# Editing an antibody Fv against HspR

The target was HspR, a putative chaperone locus transcriptional regulator from Actinomycetes, and the binder was an antibody Fv. All structures and changes in binding described here came from computation, not from measurement.

Target sequence: MSPSDVDPAQGVYGISVAADLVGMDPQSLRAYERRGLLDPARTGGGTRRYSSDDLARLQRIGHLLAAGLNLAGIARVLELETENARLRAALELTQAADVKPPPRPDRPRATD

Starting design: VH: QITLKESGPTLVKPTQTLTLTCTFSGFSLTPPNLRISWIRQPPGKALEWLASILINDAELYNPSLKSRLTVTKDTSKNQVVLTMTNMDPVDTATYYCARSETGYFDYWGQGTLVTVSS VL: DIQMTQSPSSLSTSVGDRVTITCRASQDIDDELAWYQQKPGKAPKLLIYDATSLQSGVASRFSGSGSGTDFTFTISSLQPEDVATYFCQQYDSLPWTFGQGTKLEIK

Binder residues carry H: for the heavy chain or L: for the light chain, while target residues have no prefix. Numbering is sequential along each chain.

In the starting model, the Fv met several target arginines with acidic side chains, forming salt bridges from H:Glu101 to Arg49, L:Asp30 to Arg48 and L:Asp92 to Arg30. H:Thr102 in CDR-H3 nestled against Gly14, Thr47 and Arg49. CDR-L3 addressed the helical residue Ser16, with hydrogen bonds from L:Trp96 and the backbone of L:Tyr91, while CDR-H1 and CDR-H2 reached toward the target's N-terminal stretch.

## Variant 1: L:Asp28→Tyr + L:Leu94→Met

L:Asp28→Tyr + L:Leu94→Met came out behind the starting design in the prediction. L:Asp28 in CDR-L1 had only grazed Gln27 and Arg30, whereas L:Leu94 in CDR-L3 had rested against Ser16 and Asp20. The variant could not be placed reliably on the target, so its contacts offered no explanation, and neither edit could be blamed alone. Both were dropped.

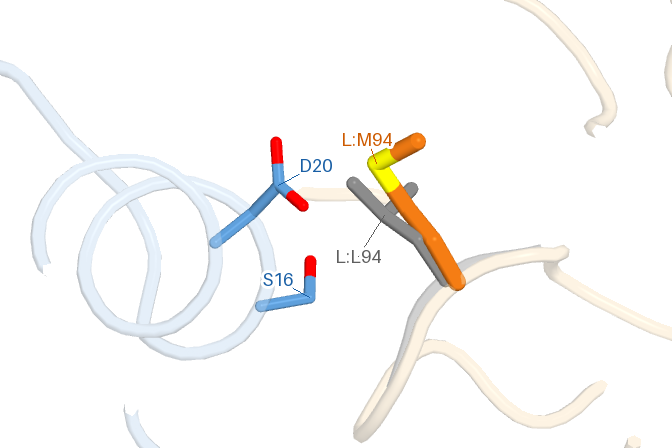
L:Leu94→Met is shown near Ser16 and Asp20, with the variant laid onto the earlier pose, the old side chain gray, the new one orange and target residues blue. In every panel, a dashed line is a polar contact in that particular model; the text goes by what most predictions agree on, which may be fewer bonds.

## Variant 2: L:Asp31→Lys

With L:Asp31→Lys, the design moved ahead in the prediction and became the running best. The aspartate in CDR-L1 had made no consistent contact with the target. The lysine lay near Arg42, where like charges would ordinarily repel, so the contacts did not account for the gain.

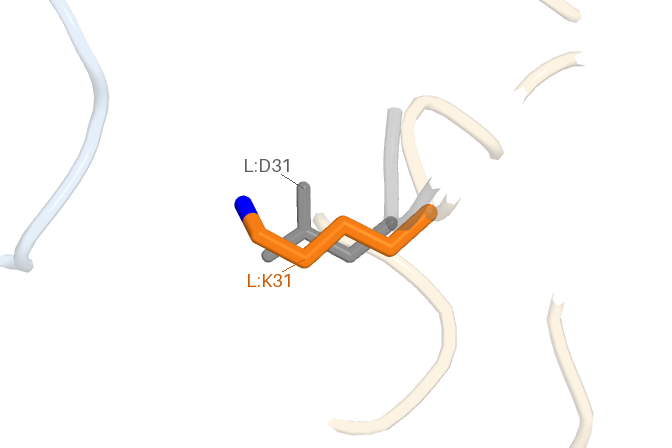
L:Asp31→Lys is shown with no target residue near enough to draw.

## Variant 3: L:Asp50→Asn

The prediction put L:Asp50→Asn ahead of the running best, and the edit was carried forward. In CDR-L2, the aspartate had hydrogen-bonded to Thr47, while the asparagine bonded to the backbone of Gly45, in a target loop. L:Tyr49 also settled against Gly45, L:Ser53 gained a hydrogen bond to its backbone, and L:Lys31 was no longer close to Arg42. An amide can donate a hydrogen bond as well as accept one, which may have helped CDR-L2 engage this loop.

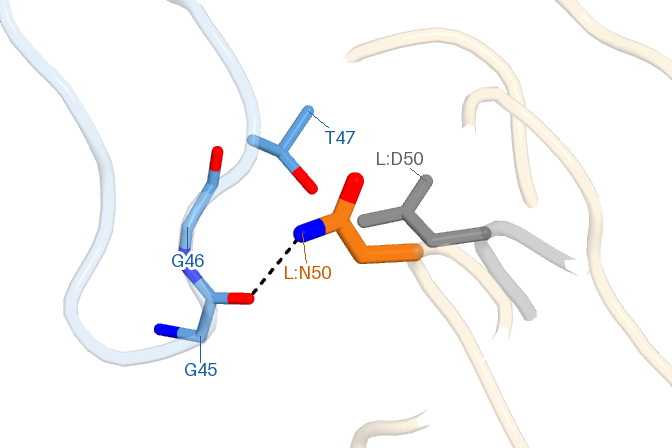
L:Asp50→Asn is shown beside Gly45, Gly46 and Thr47.

## Variant 4: H:Thr102→Ser + L:Asp92→Asn

H:Thr102→Ser + L:Asp92→Asn fell far behind in the prediction and was discarded. The threonine had fitted against Gly14, Thr47 and Arg49, and the aspartate had touched Pro26 while forming a salt bridge with Arg30. No dependable pose emerged for the variant. Both edits looked conservative, but one removed a methyl group from a packed site and the other removed the charge from an ion pair. Either loss, or both, could have been responsible.

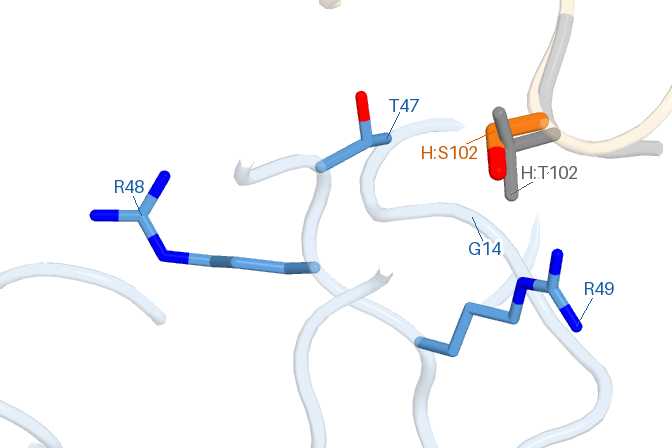
H:Thr102→Ser is shown among Gly14, Thr47, Arg48 and Arg49.

## Variant 5: H:Thr102→Tyr + L:Asp30→Gln

Combining H:Thr102→Tyr + L:Asp30→Gln left the design far behind in the prediction, and neither edit was kept. Its position on the target was again uncertain. Tyrosine may have been too bulky for the threonine's niche, and neutral glutamine could not reproduce the salt bridge to Arg48 made by L:Asp30, which had also leaned on Arg30. Because both H:Thr102 variants also removed an acid, the threonine's own contribution remained unresolved.

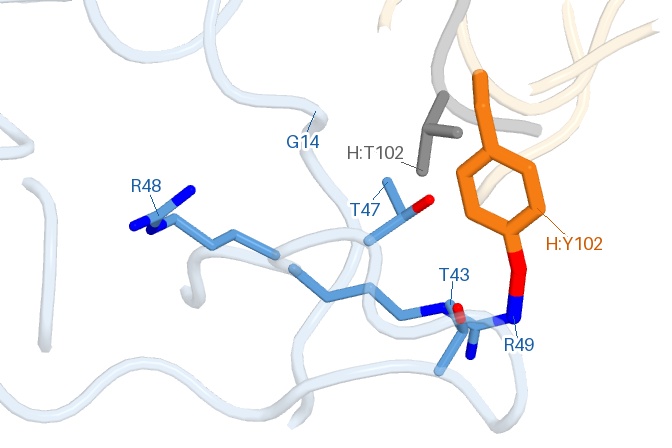
H:Thr102→Tyr is shown with Gly14, Thr43, Thr47, Arg48 and Arg49.

## Variant 6: H:Ile55→Gly

H:Ile55→Gly came out behind in the prediction, leaving the running best unchanged. The isoleucine in CDR-H2 had merely brushed Met1, and the glycine made no lasting contact. H:Asn56 gained a hydrogen bond to Tyr13 but lost contact with Pro3, and H:Pro32 parted from Gln10. Glycine's flexibility may have let the loop rearrange, though these mixed changes gave no clear cause for the setback.

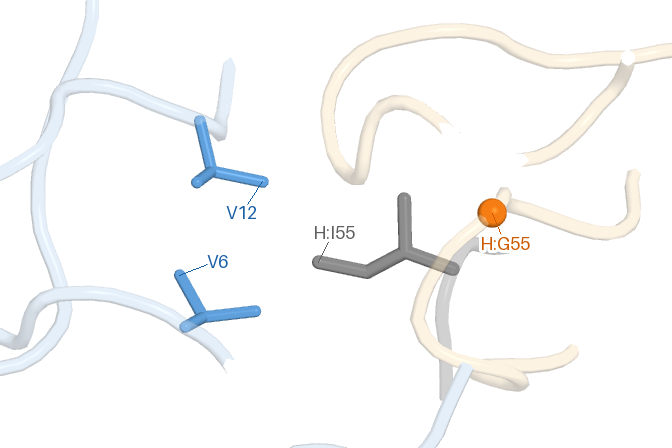
H:Ile55→Gly is shown with Val6 and Val12.

## Variant 7: L:Ser53→Tyr

L:Ser53→Tyr finished about level in the prediction and was not retained. This CDR-L2 position traded a hydrogen bond to the Gly45 backbone for packing against the same residue, while H:Pro32 lost touch with Gln10. Glycine leaves its backbone accessible to a flat ring, so the new contact may have roughly repaid the lost bond.

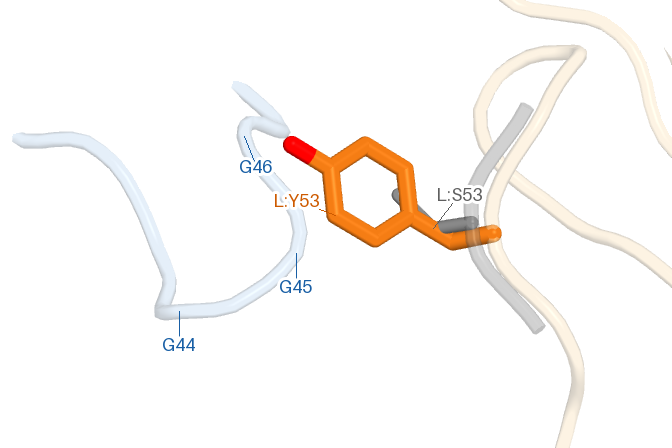
L:Ser53→Tyr is shown next to Gly44, Gly45 and Gly46.

## Variant 8: L:Asn50→Gln

The prediction hardly moved with L:Asn50→Gln, so the running best kept its asparagine. The longer amide gave up the bond to the Gly45 backbone, lay against Gly46 and Thr47, and hydrogen-bonded to Thr47. Elsewhere, H:Asn56 met Met1 and H:Pro32 left Gln10. This part of the target seemed to offer alternative polar partners of similar value to the two amides.

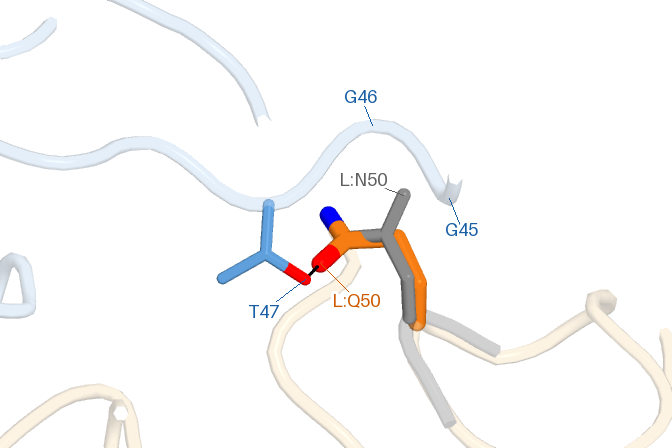
L:Asn50→Gln is shown beside Gly45, Gly46 and Thr47.

## Variant 9: L:Asp28→Arg

L:Asp28→Arg landed behind the running best in the prediction and was set aside. The backbone of L:Asp28 had hydrogen-bonded to Gln27 and Arg30, but with arginine only the Gln27 bond remained. A positive side chain may have been unwelcome so near Arg30. A new salt bridge from L:Glu32 to Arg30 and contact between H:Leu54 and Tyr13 evidently did not compensate.

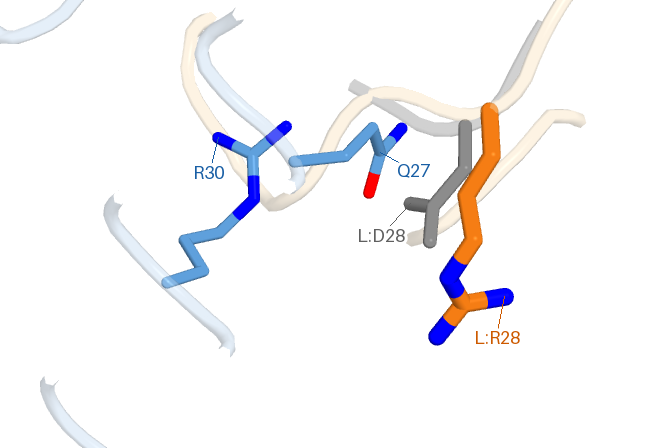
L:Asp28→Arg is shown near Gln27 and Arg30.

## Variant 10: H:Arg35→Met + H:Ile55→Gly

Together, H:Arg35→Met + H:Ile55→Gly came out ahead in the prediction, and both edits entered the running best. H:Arg35 in CDR-H1 had hydrogen-bonded to the Val12 backbone, whereas the methionine only skimmed Val17. H:Gly55 lightly touched Pro3. H:Asn33 took over the bond to Val12 and rested against Tyr13, which also gained a hydrogen bond from H:Asn56. In exchange, H:Pro32 lost Gln10 and Val12, and H:Asn56 lost Pro3.

Since the glycine alone had fallen behind, the gain pointed to the methionine, either by itself or in concert with the glycine. Removing a long, charged side chain may have let H:Asn33 approach the target loop.

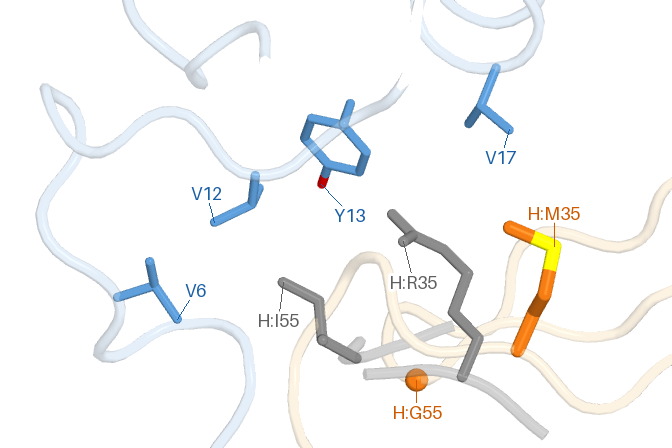
H:Arg35→Met + H:Ile55→Gly is shown with Val6, Val12, Tyr13 and Val17.

## Variant 11: L:Asp28→Asn

L:Asp28→Asn roughly tied with the running best in the prediction and was not adopted. Both residues hydrogen-bonded to Arg30 through their own backbone, which suggested that the negative charge here contributed little.

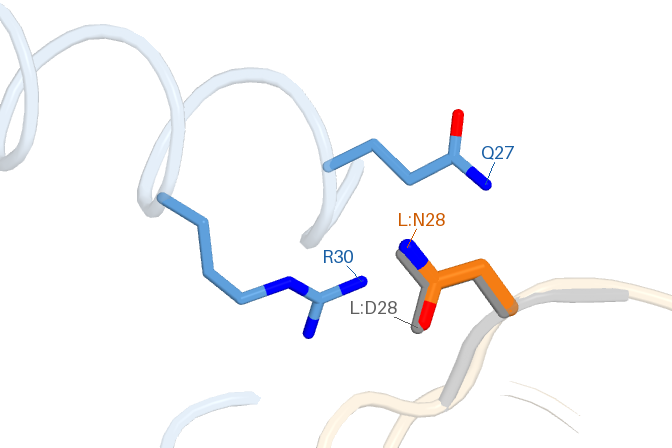
L:Asp28→Asn is shown near Gln27 and Arg30.

## Variant 12: L:Asn50→Asp + L:Ser93→Glu

L:Asn50→Asp + L:Ser93→Glu pulled ahead in the prediction and became the running best. The asparagine had bonded to the backbones of Gly45 and Gly46, while the restored aspartate bonded to Thr43 and Thr47, whose hydroxyls suit a carboxylate. In CDR-L3, L:Ser93 had scarcely reached Ser16 and Pro26, but the longer glutamate lay against Pro26.

L:Lys31 gained a bond to the Gly45 backbone, and L:Glu32 replaced H:Thr102 against Thr47. L:Asp28 and L:Asp30 lost contacts with Arg30. Asparagine's earlier advantage over aspartate made the glutamate a tempting explanation, but the surroundings had changed and neither edit was tested alone here.

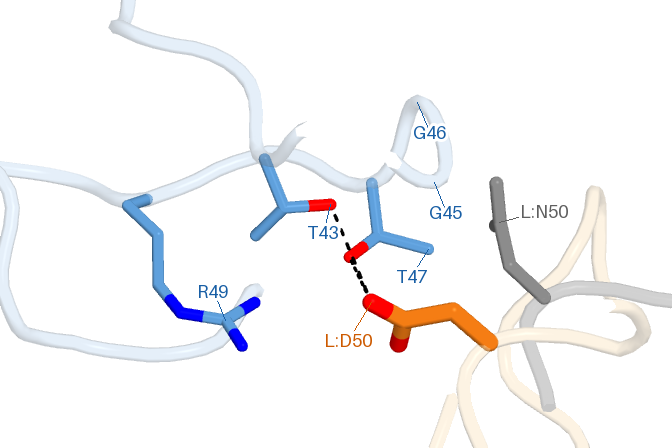
L:Asn50→Asp is shown with Thr43, Gly45, Gly46, Thr47 and Arg49.

## Variant 13: H:Asn33→Leu

With H:Asn33→Leu, the design slipped behind in the prediction, so the asparagine stayed. Leucine preserved the packing against Val12 and Tyr13, but its hydrocarbon side chain could not hydrogen-bond to the Val12 backbone. That loss was a plausible cause, although H:Pro32 also left Val6 and L:Lys31 lost its bond to Gly45. New contact between H:Leu54 and Tyr13 did not make up the difference.

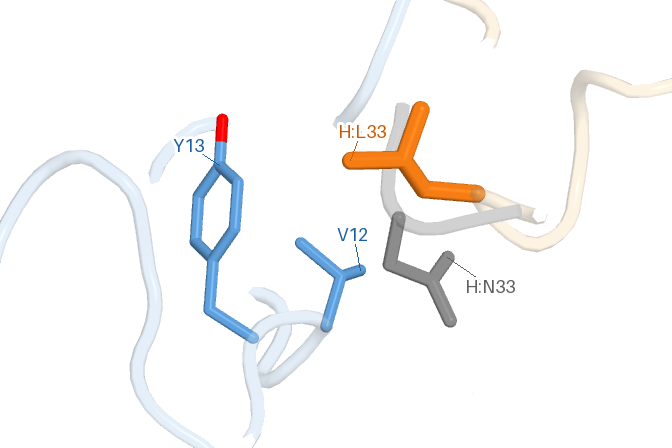
H:Asn33→Leu is shown beside Val12 and Tyr13, with the old binder laid onto the new pose.

## Variant 14: L:Asp28→Asn

Tried on the updated running best, L:Asp28→Asn again came out about even in the prediction and was left out. A backbone hydrogen bond to Gln27 gave way to a glancing contact with Arg30, suggesting that this bond carried little weight.

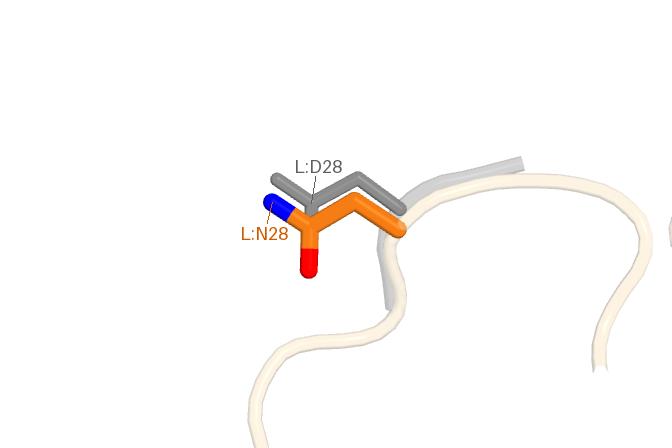
L:Asp28→Asn is shown with no target residue within drawing range.

## Variant 15: H:Pro32→Tyr + L:Trp96→Asp

The prediction placed H:Pro32→Tyr + L:Trp96→Asp far behind, and both edits were rejected. In CDR-H1, tyrosine extended the proline's contact with Val6 to include Gln10 and Val12. In CDR-L3, however, tryptophan had hydrogen-bonded to Ser16 and covered both Ser16 and Val17, while aspartate hardly reached Ser16.

The Fv shifted on the target. Despite some new packing elsewhere, H:Asn33 lost its Val12 bond and Tyr13 contact, and H:Thr102 left Gly14. Losing the large indole ring seemed the likelier cause, but the paired edits could not be separated.

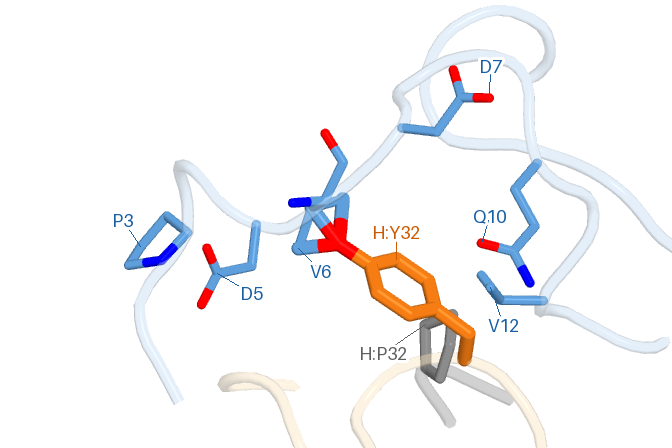
H:Pro32→Tyr is shown with Pro3, Asp5, Val6, Asp7, Gln10 and Val12, with the old binder laid onto the new pose.

## The final design

Variant 12 was the overall best, far ahead of the start in the prediction and with a confidently modelled interface. It carried L:Asp31→Lys + L:Ser93→Glu + H:Arg35→Met + H:Ile55→Gly, with L:Asp50 back as it began.

Final design: VH: QITLKESGPTLVKPTQTLTLTCTFSGFSLTPPNLMISWIRQPPGKALEWLASILGNDAELYNPSLKSRLTVTKDTSKNQVVLTMTNMDPVDTATYYCARSETGYFDYWGQGTLVTVSS VL: DIQMTQSPSSLSTSVGDRVTITCRASQDIDKELAWYQQKPGKAPKLLIYDATSLQSGVASRFSGSGSGTDFTFTISSLQPEDVATYFCQQYDELPWTFGQGTKLEIK

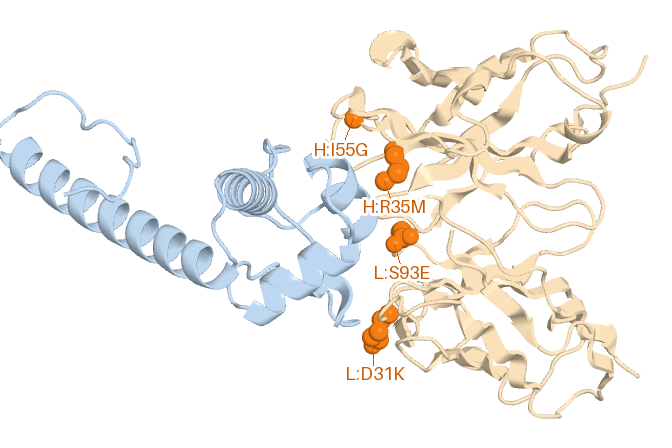
The final complex is shown with the target pale blue, the binder pale orange and the side chains that differ from the start as orange spheres.

## What this target wants from a binder

The predictions favored a large aromatic hydrogen-bond donor, L:Trp96, against Ser16 and Val17, and a compact H:Thr102 against Gly14 and Arg49. They also favored keeping the acids L:Asp30 and L:Asp92 opposite Arg48 and Arg30. Variants that disturbed these positions fell furthest behind, though always through paired edits.

Along the target's loops, the predictions favored polar side chains. H:Asn33 suited the Val12 backbone, in a design that paired neutral H:Met35 with H:Gly55. Near Gly45 and Thr47, L:Asp50 or an amide in its place could serve, depending on the surrounding sequence. The best design also held L:Lys31 by Gly45 and L:Glu93 against Pro26.

The predictions argued against arginine in place of L:Asp28, leucine in place of H:Asn33, and H:Gly55 while H:Arg35 remained. Near the core contacts, even conservative-looking edits deserved caution.